Researcher: The target is a bacterial carrier domain-containing protein, possibly just one domain of it: MTTEQLETEILSAFREVLRKPDLTADDDFFSVGGDSLLAVEVSYTISESLGQEVDPLIVYVNPTATSCASAVAEATTGDQDGRDPHAR

The starting design is a 90-residue minibinder: SSVNYSPATLRYIRPLLLRLVRVYYETADREEIKELIREILRAYGVPESAFEKIVKEAKDPKEMIDLLMPVLVEHKKKEEAEEAARAAAQ

Co-folded model of the target and the binder:
């Protein structure tokens, strides 16, 4: 997926979880009504929408859809498939 | 240049945080949330002293969660800075 496609999917997840269909990609998740618990929830929604595992802290570090998309793109380009023995 | 967890590591961390959210909304049980916070901190490699501080300072389960999140973020940023410093030391 391109960074633009990632941004579109992440913005859709922000809009859904916050119930704010008019958010833009530059809106800060916490400034527009998000909180710690919603940020964890939206990271899970993002992971399901993209079909890949996303860091639960991604919205805390990258509170806009634009910055989240950049972070996902960087993780994707550097990823390796692997099984951690502690992963269940 | 960021520190990124492997997909296998994320499969371990994500269920703990989602369970924390679920337990909070379902029961807000102090002891169960405390144990989950301990496991989450250990999974991120955060020192036990941070766990002790959160438990000592928090008045209720919601405050424990509010104190947890910036601790995890600061620890991740610290690890990223250390990795960048090692790479730049050449």

Where do they meet?

Modeller: Mainly binder helices 1 and 4 cover a hydrophobic patch formed by target Leu37, Val40, Tyr44, Pro56, Leu57 and Tyr60, bordered by acidic Asp35, Glu41, Glu53 and Asp55. All structures and outcomes here are predictions, untested by experiment.

Researcher: The first trial is R14M. Binder Arg14, in helix 1, touches target Tyr44 and Pro56 and forms a salt bridge with Glu53. What happens?

Modeller: The modelled interaction gets much stronger, and this becomes the working design. Met14 lies against target Ser43, Tyr44 and Pro56, a spot that probably suits a flexible, nonpolar chain better than a charge.

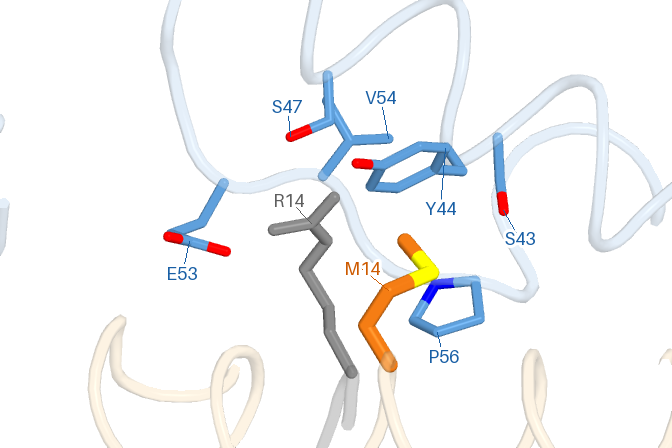
R14M, with the old side chain gray, the new one orange and target residues blue, including Ser43, Tyr44, Glu53 and Pro56. Here and below, any dashes link polar atoms that lie close in one sampled model; only those that persist from model to model count as bonds in the text.

Researcher: And P61L? Binder Pro61, in helix 4, has no lasting target contact.

Modeller: It comes out behind in the prediction. Leucine makes no lasting contact either, so the interface doesn't explain why.

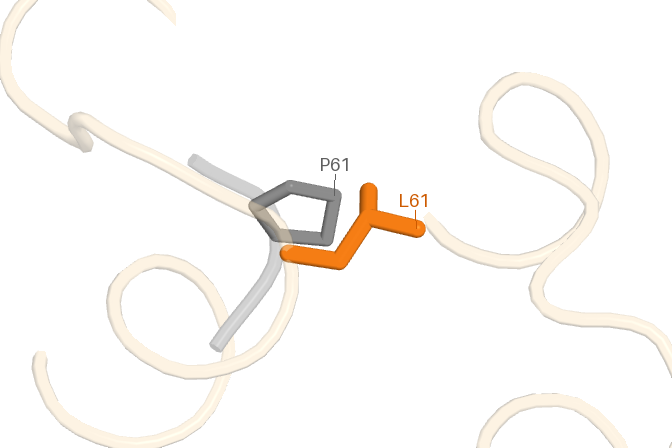
P61L, with no target residue near enough to draw.

Researcher: What about S1Y/R11H/V21Y/K62Y? Binder Ser1 grazes target Glu74, Arg11 touches target Glu53, Val21 meets target Leu37, Val40 and Glu41, and Lys62 contacts target Asp35 and Leu37.

Modeller: The set is predicted to impair binding greatly. His11 and Tyr21 hydrogen-bond to target Glu53 and Glu41, respectively, but the binder shifts, losing its salt bridge to target Asp35 and hydrogen bond to Ser36. The tyrosines may crowd the interface, though no single culprit is isolated.

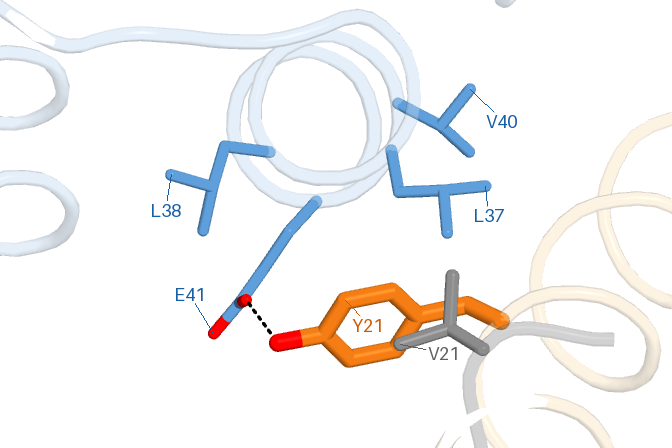
V21Y beside target Leu37, Leu38, Val40 and Glu41.

Researcher: How does M14S/L17Y/Y25V/M69F fare? Besides Met14, it replaces binder Leu17, on target Val40 and Pro56; Tyr25, on target Leu37; and Met69, on target Tyr60.

Modeller: The modelled interaction gets much weaker. Phe69 reaches more of the target, but Ser14 only brushes target Pro56 and Val25 falls out of contact. Lost packing along helix 1 may outweigh any gain.

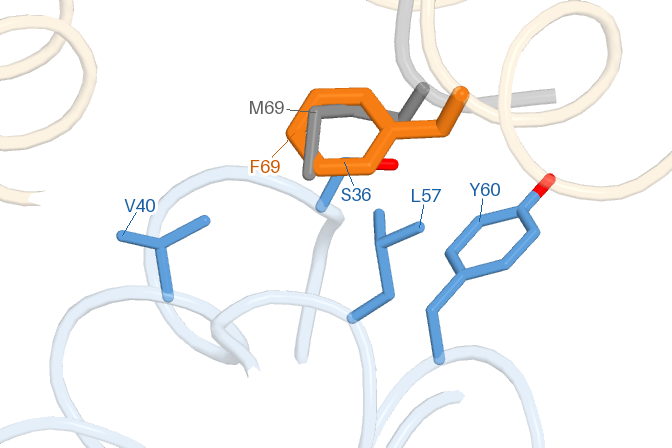
M69F among target Ser36, Val40, Leu57 and Tyr60.

Researcher: What does A43E do? Binder Ala43, in helix 2, doesn't engage the target.

Modeller: It is computed to be unfavorable. Glu43 also stays out of contact, while binder Leu10 trades target Glu53 and Val54 for Pro56. Extra negative charge might suit this acidic target poorly, but the cause is unclear.

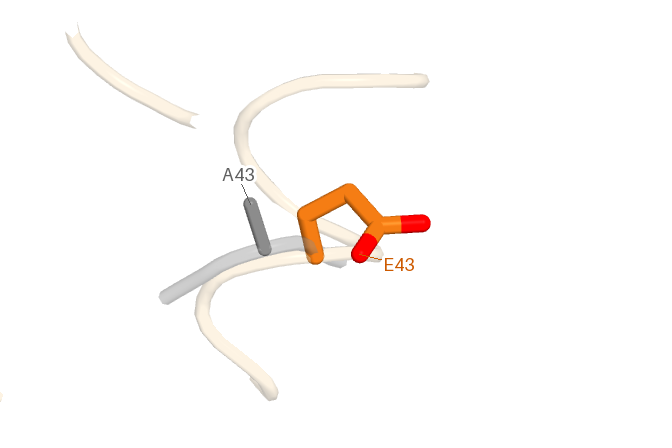
A43E, with no target residue within drawing range.

Researcher: Then S1R/P7H/R11L/M69W? Binder Ser1 and Pro7 skim target Glu74 and Glu53, respectively, while Arg11 rests on target Glu53 and Met69 on target Tyr60.

Modeller: This is expected to reduce affinity. Trp69 packs broadly and hydrogen-bonds to target Ser36, but the binder moves, and its Leu10, Ile13 and Val73 lose contacts. The large ring may displace its neighbors, although the other substitutions could contribute.

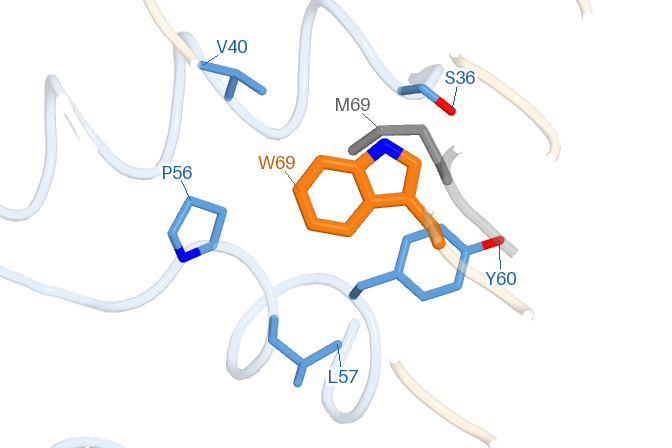
M69W with target Ser36, Val40, Pro56, Leu57 and Tyr60.

Researcher: What about M14L alone, where binder Met14 meets target Ser43, Tyr44 and Pro56?

Modeller: It comes out far behind in the prediction. Leu14 touches target Val40 and Pro56, leaving Ser43 and Tyr44, and the binder settles differently. Hydrophobicity alone seems insufficient; methionine's longer, unbranched shape probably matters.

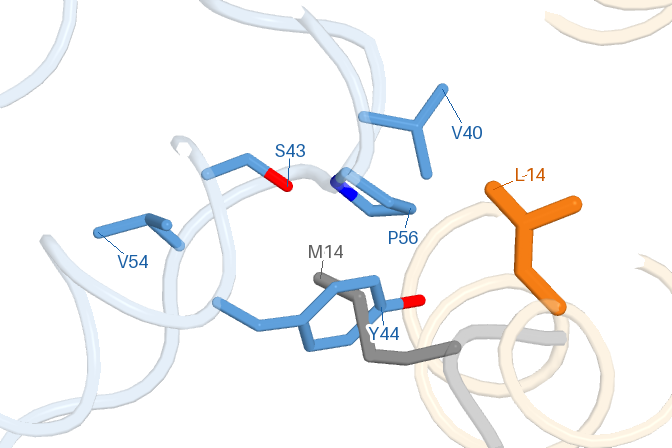
M14L near target Val40, Ser43, Tyr44 and Pro56.

Researcher: And S1R/Y44D/K62F/L72Y? Binder Ser1 grazes target Glu74, and Lys62 pairs with target Asp35. The binder's own Tyr44 hydrogen-bonds to target Asp55 and, like binder Leu72, touches target Leu57.

Modeller: It is computed to be highly unfavorable. No reliable arrangement of the complex emerges, so new contacts are unknown. Removing partners for two target aspartates while adding an acid is a plausible cause.

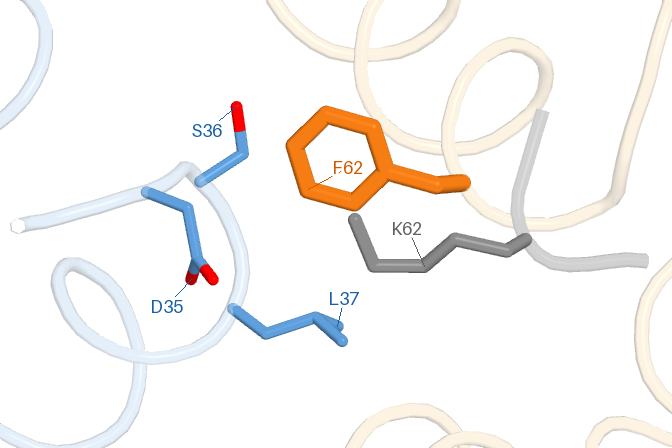
K62F with target Asp35, Ser36 and Leu37.

Researcher: K76H replaces a helix 4 lysine that forms a salt bridge with target Asp55. What follows?

Modeller: The modelled interaction gets weaker. His76 hardly reaches that aspartate, and binder Val73 leaves target Leu57. Shorter and mostly neutral, histidine is probably a poorer partner for the acid.

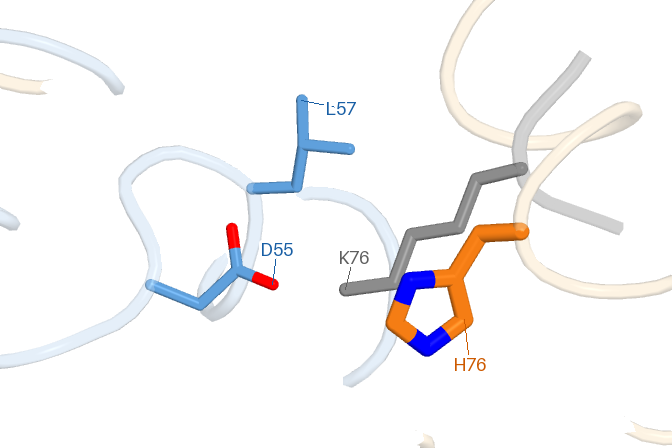
K76H beside target Asp55 and Leu57.

Researcher: How about S2T/N4R/Y25R/L72A? Binder Ser2 has no stable contact, Asn4 brushes target Ala75, Tyr25 lies on target Leu37, and Leu72 on target Leu57.

Modeller: The set is expected to enhance affinity and joins R14M in the working design. Arg4 hydrogen-bonds to the backbone of target Ala75 and forms a salt bridge with target Asp79, Arg25 pairs with target Glu41, and Ala72 still touches target Leu57. Complementary charge is a likely reason, though individual contributions can't be separated.

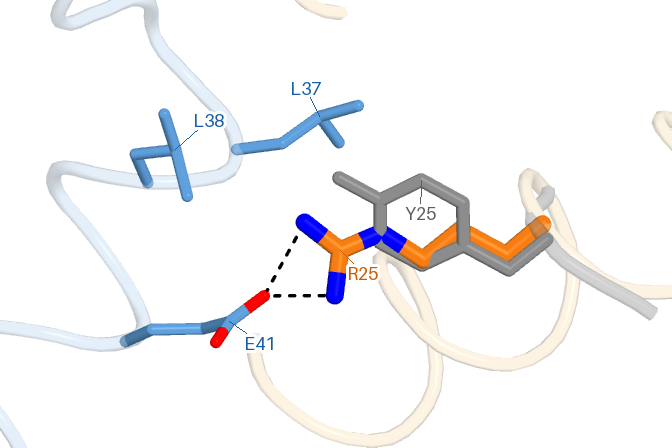
Y25R near target Leu37, Leu38 and Glu41.

Researcher: R4N/M14R/R25Y/M69F changes both those arginines, Met14 on target Ser43, Tyr44 and Pro56, and Met69, now on target Ala39, Leu57 and Tyr60. What is the result?

Modeller: It is predicted to impair binding severely, and the binder can't be placed with confidence. Undoing the favorable R14M and removing the arginine salt bridges could account for that, so Phe69's share is unknown.

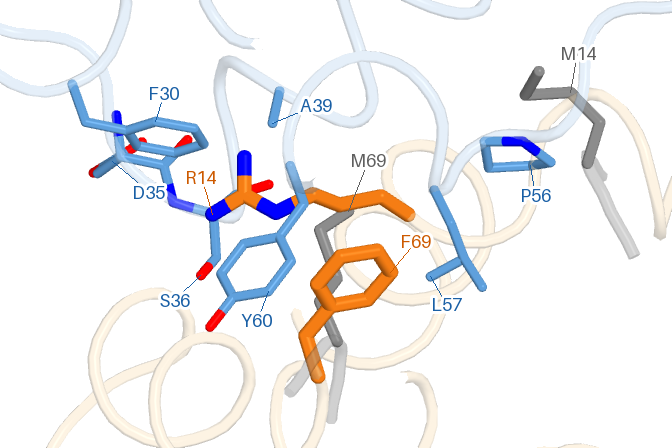
M69F and M14R overlaid on the earlier design's pose, with target residues including Ser36, Ala39, Pro56, Leu57 and Tyr60.

Researcher: And L18F, where binder Leu18 in helix 1 leans on target Tyr44?

Modeller: The modelled interaction gets far weaker. Phe18 still touches that tyrosine, but binder Met14 no longer does, and contacts with target Glu53 and Ser36 disappear. The ring may crowd methionine out.

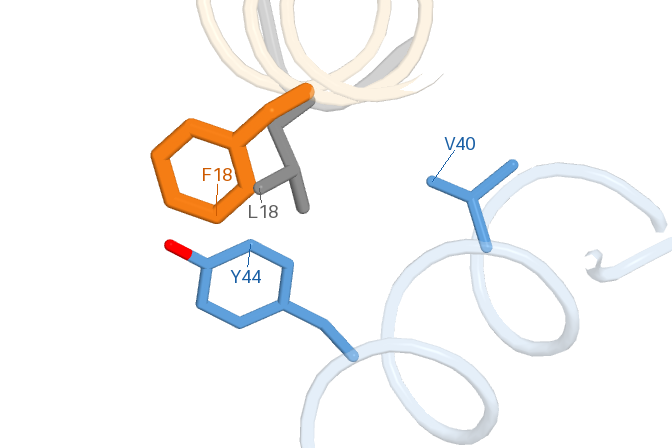
L18F beside target Val40 and Tyr44.

Researcher: What about V21I? Binder Val21, further along that helix, now sits against target Leu37 and Val40.

Modeller: It is expected to reduce affinity. Ile21 keeps only target Val40, and binder Asp66 loses its hydrogen bond to target Ser36. Space seems tight here, which also fits the earlier set containing V21Y.

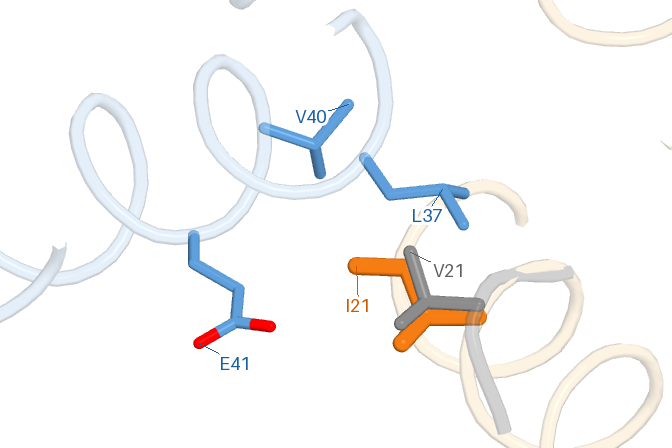
V21I with target Leu37, Val40 and Glu41.

Researcher: Y12R/A28K/I40V/E83L alters helix 1, a loop, helix 2 and helix 4, at positions without lasting target contacts. How does it do?

Modeller: It comes out ahead in the prediction, and all four enter the working design. The new residues don't engage the target either, so contacts offer no explanation. A more positive binder might suit the acidic target.

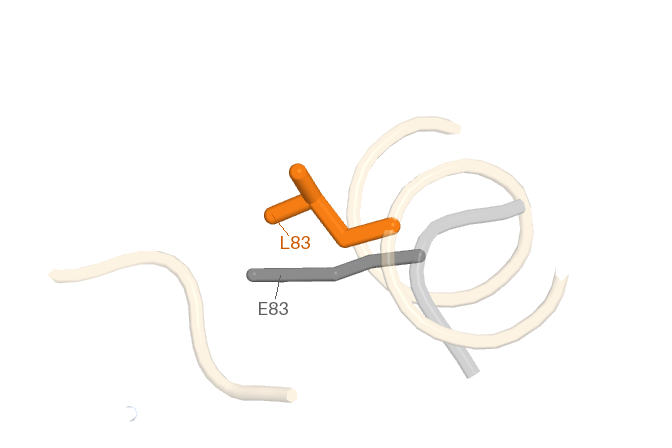
E83L, with no target residue close enough to show.

Researcher: And P70I? Binder Pro70, within helix 4, touches target Tyr60.

Modeller: It is predicted to improve binding and is carried forward. Ile70 has no stable target contact, and contacts with target Ala39 and Val61 go, but binder Ile13 regains target Pro56 and binder Lys76 pairs with target Asp55 again. Removing proline may let the helix sit more regularly.

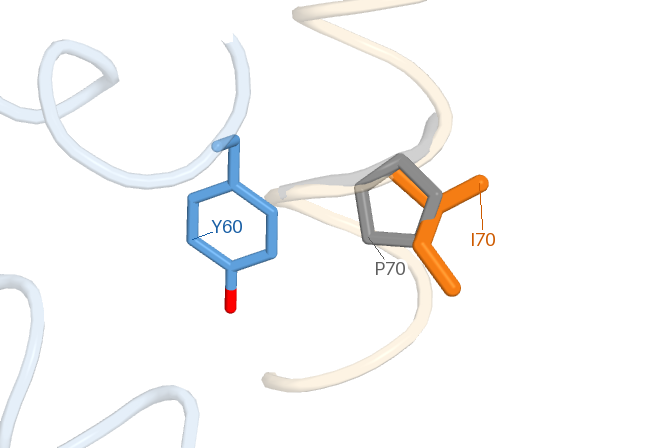
P70I beside target Tyr60.

Researcher: What does L10A do? Binder Leu10, in helix 1, covers the target loop at Glu53, Val54 and Asp55.

Modeller: It is computed to be unfavorable. Ala10 only skims those residues, probably being too short to fill the space.

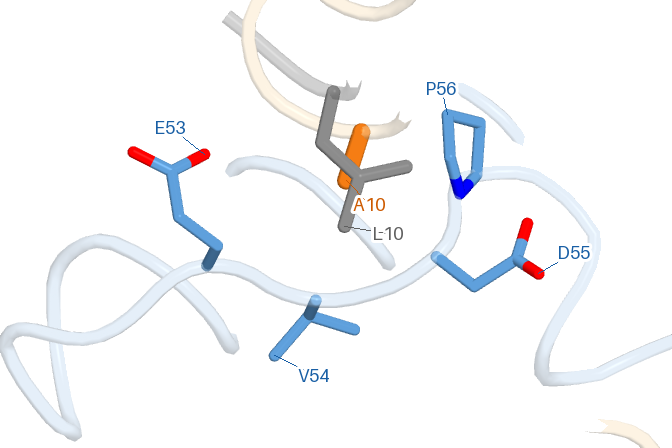
L10A with target Glu53, Val54, Asp55 and Pro56.

Researcher: How about M14L/L18W/I65S/M69L? Binder Met14 and Leu18 share target Tyr44, Ile65 touches target Leu37, and Met69 meets target Leu57 and Tyr60.

Modeller: This is expected to reduce affinity sharply. The binder shifts: Trp18 touches target Glu41 and Tyr44, but Leu14 keeps only target Pro56, Ser65 scarcely reaches target Leu37, and Leu69 loses target Leu57. M14L probably contributes, given its earlier result alone.

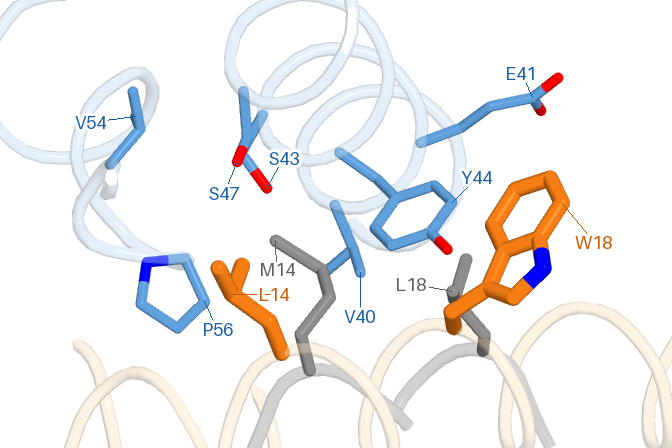
M14L and L18W with target residues including Val40, Glu41, Ser43, Tyr44 and Pro56.

Researcher: Which design is best overall?

Modeller: The one carrying S2T/N4R/Y12R/R14M/Y25R/A28K/I40V/P70I/L72A/E83L, which comes out far ahead of the start in the prediction, with a confidently modelled interface: STVRYSPATLRRIMPLLLRLVRVYRETKDREEIKELIREVLRAYGVPESAFEKIVKEAKDPKEMIDLLMIVAVEHKKKEEAELAARAAAQ

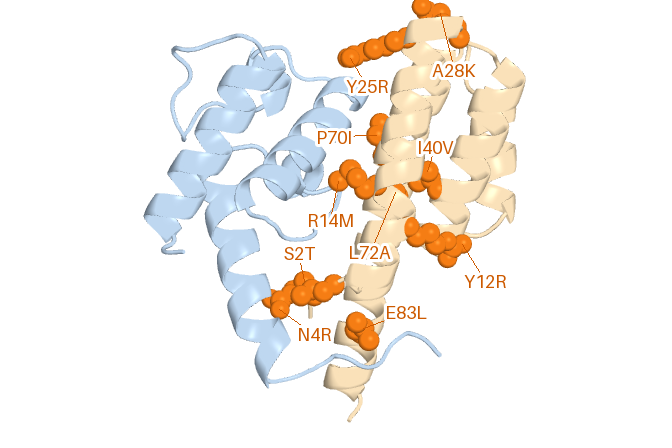
The whole final complex, with the target pale blue, the binder pale orange and side chains that differ from the start as orange spheres.

Researcher: So what does this target want from a binder?

Modeller: The predictions favor a closely fitted nonpolar center. The clearest case is binder Met14 against target Ser43, Tyr44 and Pro56, supported by binder Leu10, Leu18 and Val21. On helix 4, binder Ile65, Met69 and Val73 cover target Leu37, Leu57 and Tyr60, though no trial isolates their roles.

Around that center, they favor positive partners for the acids: binder Arg11, Arg25, Lys62 and Lys76 pair with target Glu53, Glu41, Asp35 and Asp55, respectively. Binder Tyr44 and Asp66 add hydrogen bonds to target Asp55 and Ser36, and isoleucine is preferred over proline at binder position 70.

On the binder, they disfavor arginine or leucine at 14, extra bulk at 18 or 21, alanine at 10, histidine at 76 and, away from the contacts, Glu43 or Leu61. Every set replacing Met69 also falls behind, even when the new side chain touches more of the target, so judge a larger residue by what its neighbors lose as well as by what it gains.